Antibody Fv substitutions against an actinomycete ubiquitin-like domain

The target was a ubiquitin-like domain-containing protein from Actinomycetes, possibly a single domain of a longer chain.

Target sequence: MATADVQEQEGGDGDKPTRPGHLVVQVHNEDIGGPPFTVDGGPGEKLSKIIEAVYLKLGLEPKPTDRLTCLATGEDVRQYGDMHLRDYASGKCSALVWTFARDTGGARA

Starting antibody: VH: EVQLVQSGAEVKKPGESLKISCKGSGYTFTRYEIGWVRQMPGKGLEWMGIINPFRSKTRYSPSFQGQVTISADKSISTAYLQWSSLKASDTAMYYCARQPVTDSEFDFWGQGTLVTVSS VL: DIQMTQSPSSLSASVGDRVTITCRASQSIIDNLNWYQQKPGKAPKLLIYAAKYLESGVPSRFSGSGSGTDFTLTISSLQPEDFATYYCQQYDTTPWTFGQGTKVEVK

The two are predicted to dock like this:
């Protein structure tokens, strides 16, 4: 009965820290600038799950006109959604640093 | 402290409806998916399905598609498993468990809800 | 669906024994495999993820190995608290599936 009163603990965040074997994707939001945020994931997860988590942290629904690209190569990451994160990291974007832009990004139809 | 607290045991008759709950606390509820796992008496574990509570997107095991409804109310950090018409073969322990959106391991489990369906 | 076959279905062992449990997938799952421990009357507990990595707080006597279709959970020196049922679970392709379990009992 009294347990409802304890739900708001200090920061209350039991989110799992980055685990051994997980890869970390760093995301720079060009629309707002500032320090990047990170998303980590299991090496065997599909990149589409990582992309979903990026949009969760952005607080946005995906739009086809968004730019989400590997910083080093300029390649849109969403074309690789079916790759496992490990394979993507080794073959497509080894530093796992992405950039995101919406309001001005890639307005070419 | 992370907790997944499930609703209490249920004793039901065939044909009755039932909705059991799983309330998460101590973590950011919308950053984790909630899965449901059945364990029939003396048997192993069976994945029933999973919900992303941020987008209310569900996926079901084919064995359970159309047999149960998985839902969530993110405003109260609660996931649900629901039957419209119970069968005796639904007698089992039902666990909820969370998994990070970017991982597919169940890293924290509720205590289980025993559902007994008998004439 | 990917079938996960554990062997043995049960075994008897003494404290201090080396215990090996195997799990075979019906098709390659690369290393997308978890191991769980379940004690009677309790919820399962994650031990190993991605075939070989220990979950935080899990004793180092537990180890996982394998890739492709054949996987192994090893307990290097069985302790009294390790008598339990162990499940493998694949997460390569939905529906996610569990092995049928391996019960480790006191000899």
């Amino acid at each position: 009965m009294a347990t409802a009163d304890v739900q708001e603990q200090e920061g209350g965040d039991g989110d799992k820290p980055t685990r051994p074997g997980h890869l970390v994707v760093q995301v720079h939001n060009e629309d707002i600038g500032g320090p990047p945020f990170t998303v980590d994931g299991g090496p065997g997860e599909k990149l589409s799950k990582i992309i979903e988590a990026v949009y969760l942290k952005l607080g946005l629904e995906p739009k086809p006109t968004d730019r989400l690209t590997c910083l080093a190569t300029g390649e849109d990451v969403r074309q690789y959604g079916d790759m496992h994160l490990r394979d993507y990291a080794s073959g497509k974007c080894s530093a796992l640093v992405w950039t995101f832009a919406r309001d001005t990004g890639g307005a070419r139809a | 402290e992370v907790q997944l607290v499930q609703s209490g045991a249920e004793v039901k008759k065939p044909g009755e409806s039932l909705k059991i709950s799983c309330k998460g606390s101590g973590y950011t509820f919308t950053r984790y998916e909630i899965g449901w796992v059945r364990q029939m008496p003396g048997k192993g574990l069976e994945w029933m399905g999973i919900i992303n509570p941020f987008r209310s997107k569900t996926r079901y095991s084919p064995s359970f598609q159309g047999q149960v409804t998985i839902s969530a109310d993110k405003s109260i950090s609660t996931a649900y498993l629901q039957w419209s018409s119970l069968k005796a073969s639904d007698t089992a322990m039902y666990y909820c468990a969370r998994q990070p959106v970017t991982d597919s391991e169940f890293d924290f489990w509720g205590q289980g809800t025993l559902v007994t369906v008998s004439s | 669906d990917i079938q996960m076959t554990q062997s043995p279905s049960s075994l008897s062992a003494s404290v201090g024994d080396r215990v090996t449990i195997t799990c075979r997938a019906s098709q390659s799952i690369i290393d997308n495999l978890n191991w769980y421990q379940q004690k009677p009357g309790k919820a399962p507990k994650l031990l190993i993820y991605a075939a070989k990595y220990l979950e935080s707080g899990v004793p180092s006597r537990f180890s996982g190995s394998g890739s492709g279709t054949d996987f192994t959970l090893t307990i290097s020196s069985l302790q009294p608290e390790d008598f339990a049922t162990y499940y493998c679970q694949q997460y390569d392709t939905t529906p996610w599936t569990f092995g049928q379990g391996t019960k480790v009992e006191v000899k």

The site combined a helix running through target Lys49, Glu52, Ala53 and Leu56 with loops bearing Arg19, His22 and Glu45. Target Arg86 faced the light chain, while the glycine-rich stretch around Gly14 met heavy-chain CDR-H1. Residues are numbered sequentially along each chain, without antibody conventions. All structures and effects here were model predictions, and none was checked by experiment. Each step was compared with the parent sequence, the best design up to then.

1. Heavy-chain T28S and V101F together were predicted to be neutral. Ser28 lost the backbone hydrogen bond that Thr28 had made to target Asp15. Phe101 lay against target Glu52 and Ala53 as valine had, but without the backbone bond to Lys49. The larger ring found no new partner, and the parent sequence stayed.

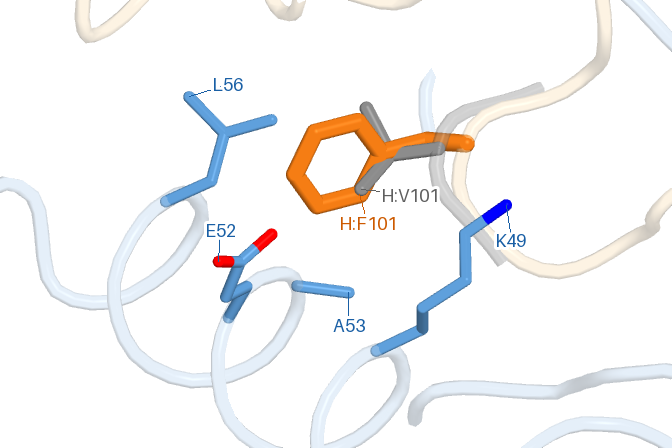
Heavy-chain V101F beside target Lys49, Glu52, Ala53 and Leu56, with the old side chain gray, the new one orange and target residues blue. The close-ups each come from a single predicted structure, whose polar contacts are dashed; only those that persist from model to model count as bonds in the text.

2. The calculation favored heavy-chain E105D, which was carried forward. The shorter CDR-H3 acid kept the salt bridge to target Arg19 while giving up glutamate's packing against it. Elsewhere, heavy-chain Arg31 gained a salt bridge to target Glu10. Aspartate may hold the same charge pair with less flexibility to lose.

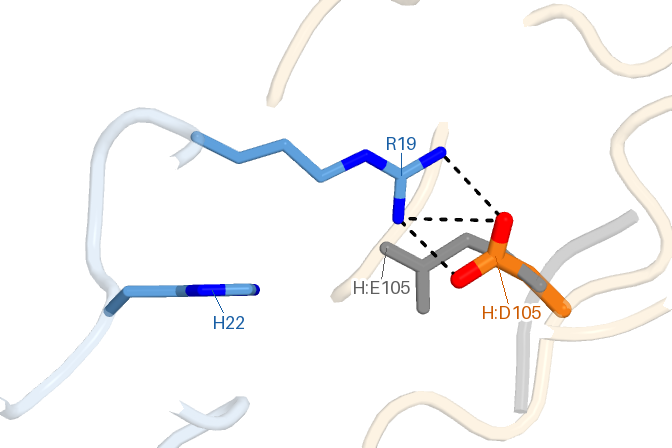
Heavy-chain E105D with target Arg19 and His22.

3. Heavy-chain R31N with light-chain I30Y gave a better predicted binder and a new parent sequence. In CDR-L1, Ile30 had only grazed target His84 and Arg86; tyrosine packed against both, plus Gly44 and Asp87, and hydrogen-bonded to Arg86 and Asp87. Asn31 traded salt bridges to target Glu10 and Asp15, and contact with Leu56, for a hydrogen bond to Asp15. A hydroxyl-bearing ring plausibly suited that polar patch, although neither substitution was tried alone.

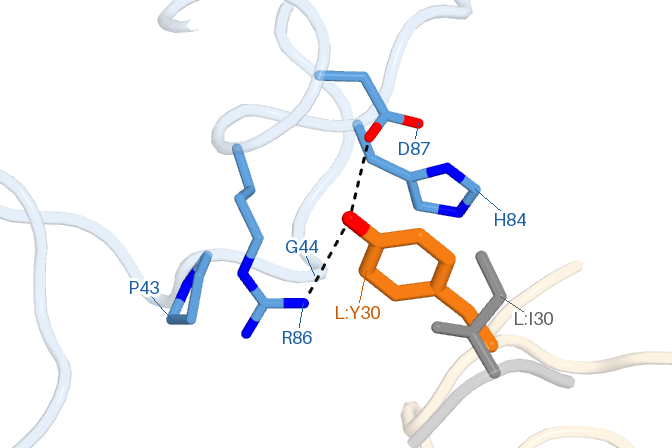
Light-chain I30Y among target Gly44, His84, Arg86 and Asp87.

4. Combining heavy-chain T28R and Y32F with light-chain Y49A and Y91F made no appreciable predicted difference, and none was kept. Arg28 lost threonine's hydrogen bonds to target Gly12 and Asp15, and Phe32, lacking a hydroxyl, lost the bond to the Lys16 backbone. Ala49 scarcely reached target Arg19, though light-chain Tyr53 now packed there, and Phe91 still rested on target Glu45. The lost contacts were apparently dispensable or compensated.

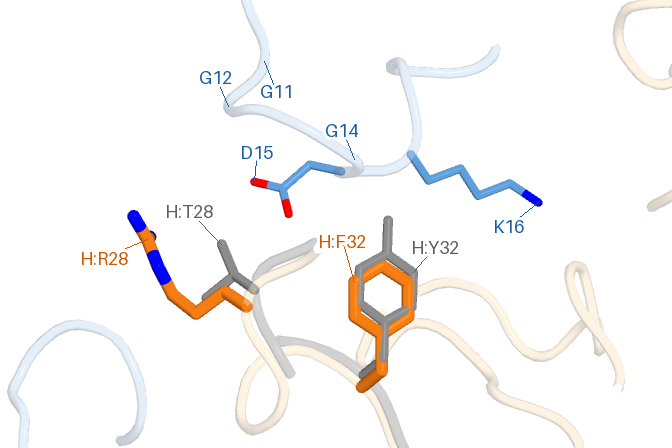
Heavy-chain T28R and Y32F near target Gly12, Gly14, Asp15 and Lys16.

5. Heavy-chain T30I and P100K were predicted to improve binding, and both entered the parent sequence. Ile30 turned a marginal contact with target Leu56 into hydrophobic packing. Pro100 had only brushed target Lys49, whereas Lys100 packed against Lys16. Covering the leucine is an appealing explanation, but removing proline could also have relaxed CDR-H3.

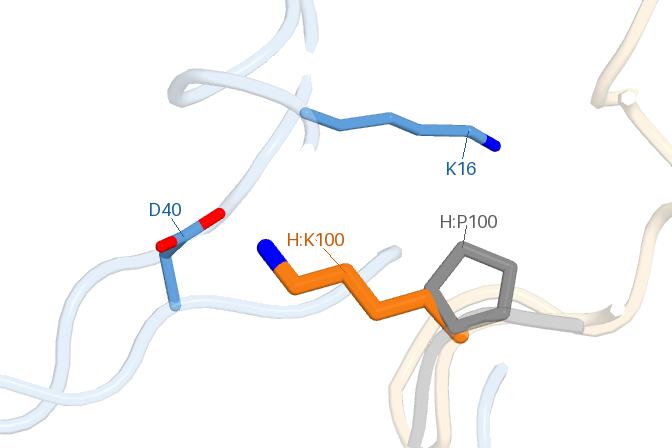
Heavy-chain P100K with target Lys16 and Asp40.

6. Heavy-chain E33Y, V101R and S104Y with light-chain Y53Q were predicted to be strongly deleterious and were discarded. No reliable complex emerged, so only the old contacts can be read. Glu33 had paired with target Lys49, Val101 had packed on Lys49 and Ala53, Ser104 had hydrogen-bonded to Glu45, and Tyr53 had covered Pro20 and Gly21. Losing a charge pair while adding central bulk was probably too much.

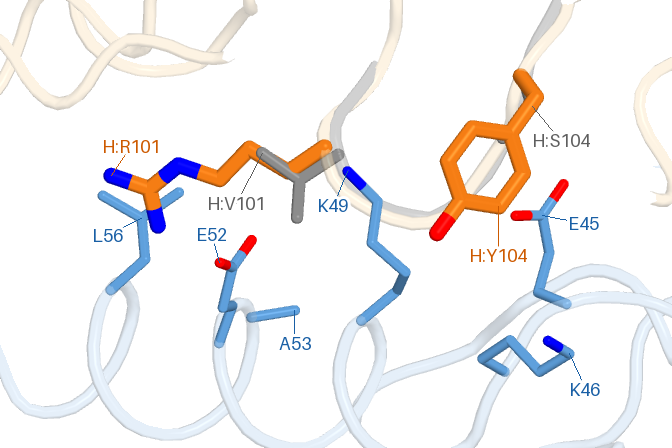
Heavy-chain V101R and S104Y laid onto the parent's pose, near target Glu45, Lys49, Glu52 and Ala53.

7. Light-chain N32D and D92Y came out level with the parent sequence by the score and were not adopted. Asp32 exchanged asparagine's packing and hydrogen bond at target Gly44 for a salt bridge to Arg86. Where Asp92 had hydrogen-bonded to target His84, Tyr92 packed against it and bonded through its backbone. The trades seem to have balanced.

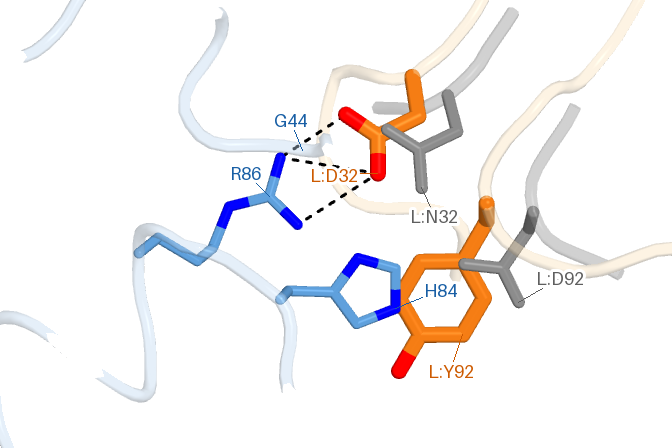
Light-chain N32D and D92Y with target Gly44, His84 and Arg86.

8. Light-chain D31N with D92F was disfavored by the calculation and dropped. Asn31 lost the salt bridge to target Arg86. Phe92 engaged target His84 much as Tyr92 had, while light-chain Tyr30 lost its packing there. Since a similar ring was tolerated in step 7, the missing charge was the likelier cause, though it was not isolated.

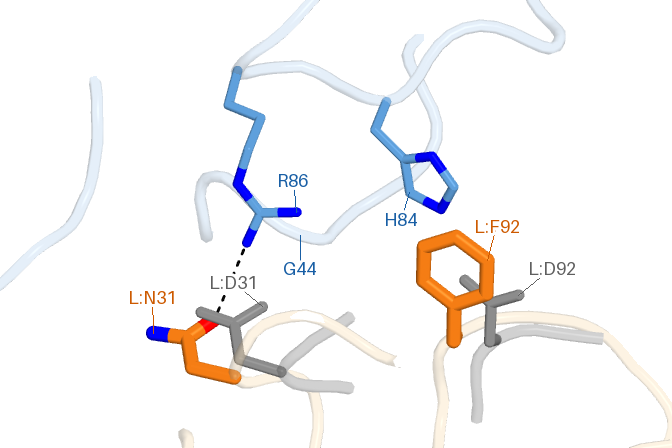
Light-chain D92F and D31N near target Gly44, His84 and Arg86.

9. On its own, heavy-chain V101M was predicted to be neutral, leaving the parent sequence unchanged. Methionine packed on target Glu52 and Ala53, where valine had met Lys49 and Ala53. This face of the helix seemed to accept a longer nonpolar side chain without rewarding it.

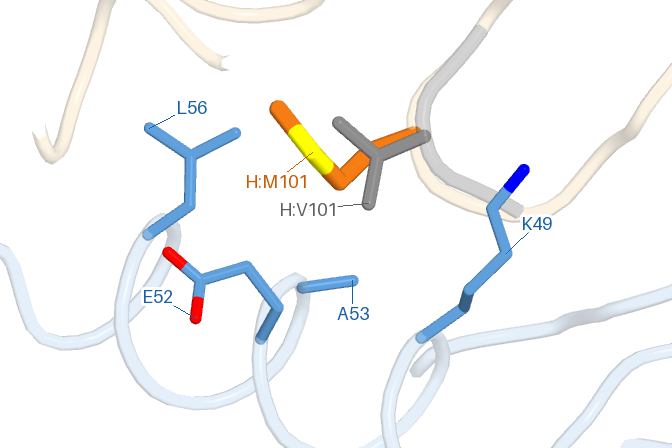
Heavy-chain V101M against target Lys49, Glu52, Ala53 and Leu56.

10. Heavy-chain Y32K, R98G and D103P with light-chain Y53N made a far poorer predicted binder and were rejected. The variant could not be placed with confidence. In the parent sequence, Asp103 had bridged to target Arg19 and hydrogen-bonded to His22, Tyr32 and Arg98 had bonded to the backbone at target Lys16 and Gly14, and Tyr53 had covered Pro20 and Gly21. A new glycine and proline may also have distorted CDR-H3, so no single cause could be assigned.

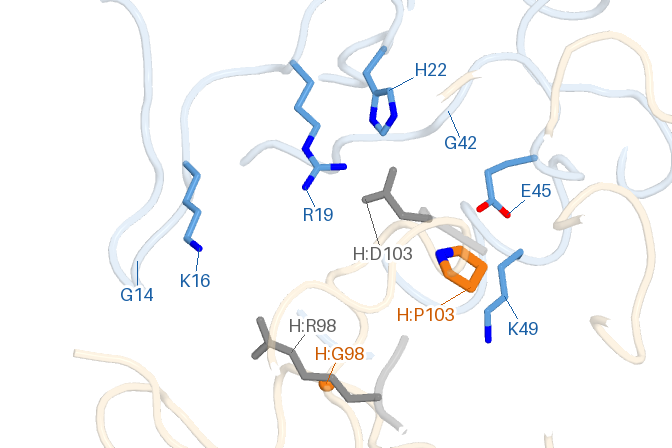
Heavy-chain D103P and R98G with target Gly14, Lys16, Arg19, His22 and Glu45.

11. Heavy-chain V101R alone was predicted to impair binding, so valine stayed. Arginine packed on target Glu52 and Ala53 and even formed a salt bridge with Glu52. Desolvating a positive charge near target Lys49 may have cost more than that bridge returned, consistent with the tolerance of phenylalanine and methionine here.

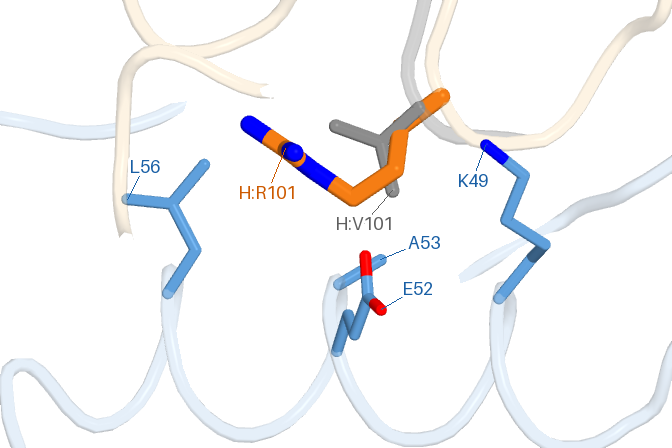
Heavy-chain V101R beside target Lys49, Glu52, Ala53 and Leu56.

12. Heavy-chain Y27R with S104F was markedly inferior by the score and was set aside. Tyr27 had packed on target Gly14; arginine only skimmed Gln7 and Gly11, and heavy-chain Val2, Gly26 and Thr28 lost contacts with target Gly14 and Asp15. Phe104 packed on target Glu45 and Lys49 but forfeited serine's hydrogen bonds to Glu45, probably a poor exchange beside a carboxylate.

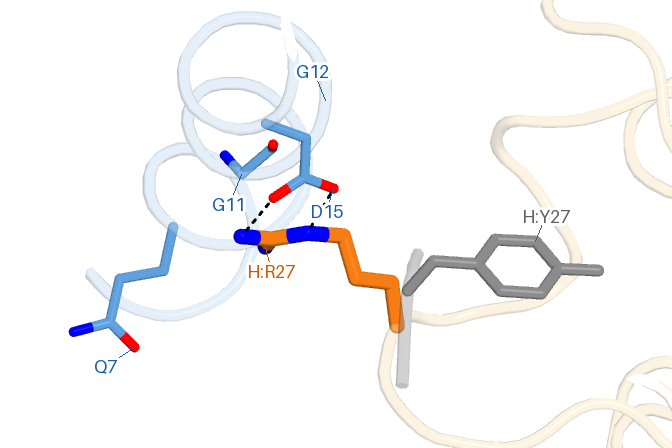
Heavy-chain Y27R near target Gln7, Gly11, Gly12 and Asp15, with the old binder laid onto the new pose.

13. Pairing heavy-chain Y27R with light-chain D92W was predicted to be deleterious, and the parent sequence stood. Arg27 found no stable partner, and the same contacts with target Gly14 and Asp15 disappeared. Trp92 packed on target His84 but lacked aspartate's hydrogen bond.

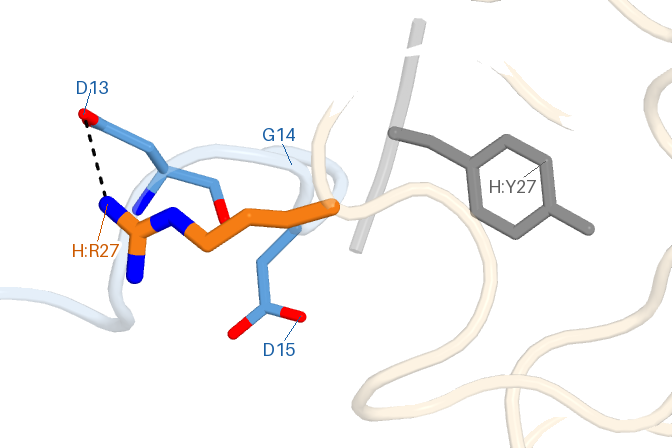
Heavy-chain Y27R with target Asp13, Gly14 and Asp15.

14. By itself, heavy-chain Y27R gave a poorer predicted binder and was not retained. The pose shifted, arginine came only loosely near target Gln9 and Glu10, and the Gly14 and Asp15 contacts went again. Tyrosine may help shape CDR-H1 as well as touch the target. This substitution could account for step 13, while the larger loss in step 12 suggested an added cost from S104F.

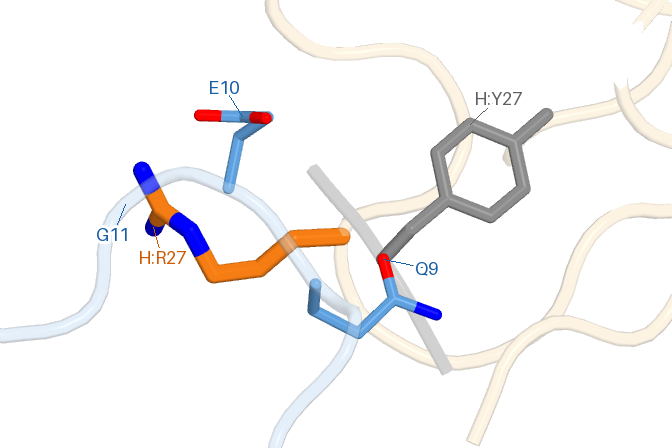
Heavy-chain Y27R near target Gln9, Glu10 and Gly11, with the old binder laid onto the new pose.

15. Heavy-chain N52D, K57E and V101I with light-chain N32D were predicted to be beneficial and became the parent sequence. Asp52 exchanged a hydrogen bond to target Glu52 for a salt bridge to Lys49, despite the nearby like charge. Glu57 just reached that lysine, where the old side chain had made no lasting contact. Ile101 spanned target Glu52, Ala53 and Leu56, and Asp32 left Gly44 to pair with Arg86. The pose shifted and shed contacts with target Gly14, so those were evidently not essential. Charge matching and fuller helix packing may both have helped.

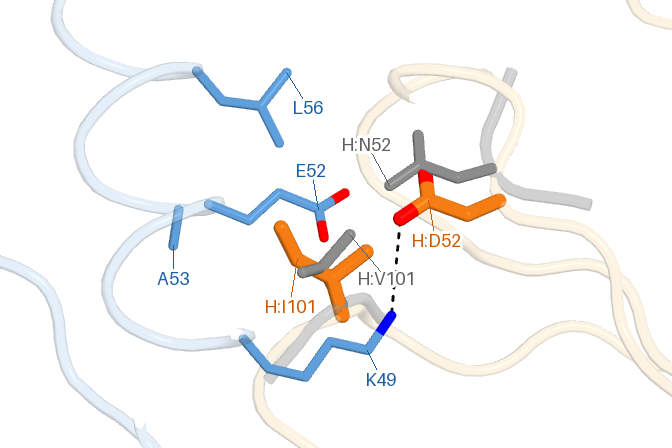
Heavy-chain V101I and N52D with target Lys49, Glu52, Ala53 and Leu56.

16. The calculation disfavored heavy-chain T58I with D105Y, and neither was kept. Position 58 made no persistent target contact before or after. Tyr105 packed and hydrogen-bonded against target Arg19, but the salt bridges from both Asp105 and heavy-chain Asp103 were gone, suggesting that this arginine preferred acidic partners.

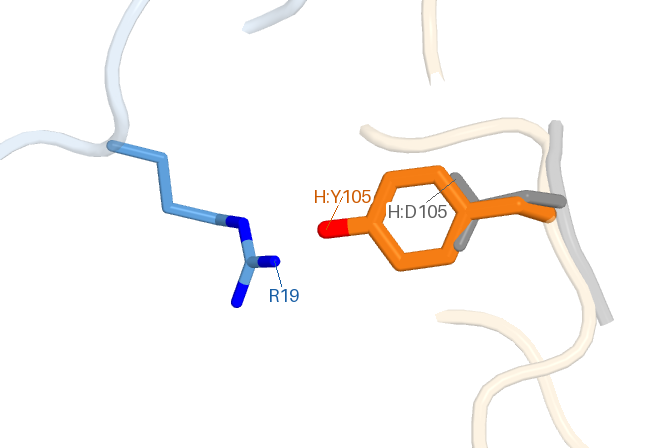
Heavy-chain D105Y with target Arg19.

The best design was that of step 15, a far better predicted binder than the start, with a confidently modelled interface. It carried heavy-chain T30I, R31N, N52D, K57E, P100K, V101I and E105D, and light-chain I30Y and N32D.

Final antibody: VH: EVQLVQSGAEVKKPGESLKISCKGSGYTFINYEIGWVRQMPGKGLEWMGIIDPFRSETRYSPSFQGQVTISADKSISTAYLQWSSLKASDTAMYYCARQKITDSDFDFWGQGTLVTVSS VL: DIQMTQSPSSLSASVGDRVTITCRASQSIYDDLNWYQQKPGKAPKLLIYAAKYLESGVPSRFSGSGSGTDFTLTISSLQPEDFATYYCQQYDTTPWTFGQGTKVEVK

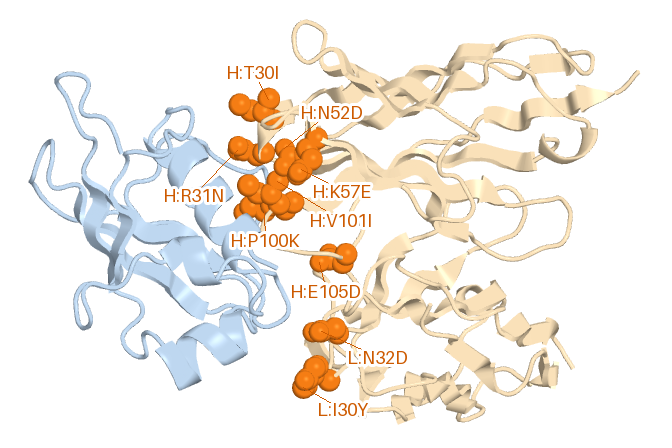
The final complex, with the target pale blue, the binder pale orange and side chains differing from the start as orange spheres.

Overall, the predictions favored acids around three basic target residues: heavy-chain Asp103 and Asp105 with light-chain Glu55 at Arg19, heavy-chain Glu33 and Asp52 at Lys49, and light-chain Asp31 and Asp32 at Arg86. They favored nonpolar heavy-chain Ile30, Phe54 and Ile101 on the target helix around Leu56, and small hydrogen-bonding residues, heavy-chain Thr102 and Ser104, against target Asp40, Gly42 and Glu45. Light-chain Tyr30 and Tyr53 supplied rings over target Arg86 and Pro20. Arginine at heavy-chain 27 or 101 was disfavored outright. Bulk at heavy-chain 104 and removal of the salt-bridging acids also looked worth avoiding, though that evidence came only from combined substitutions.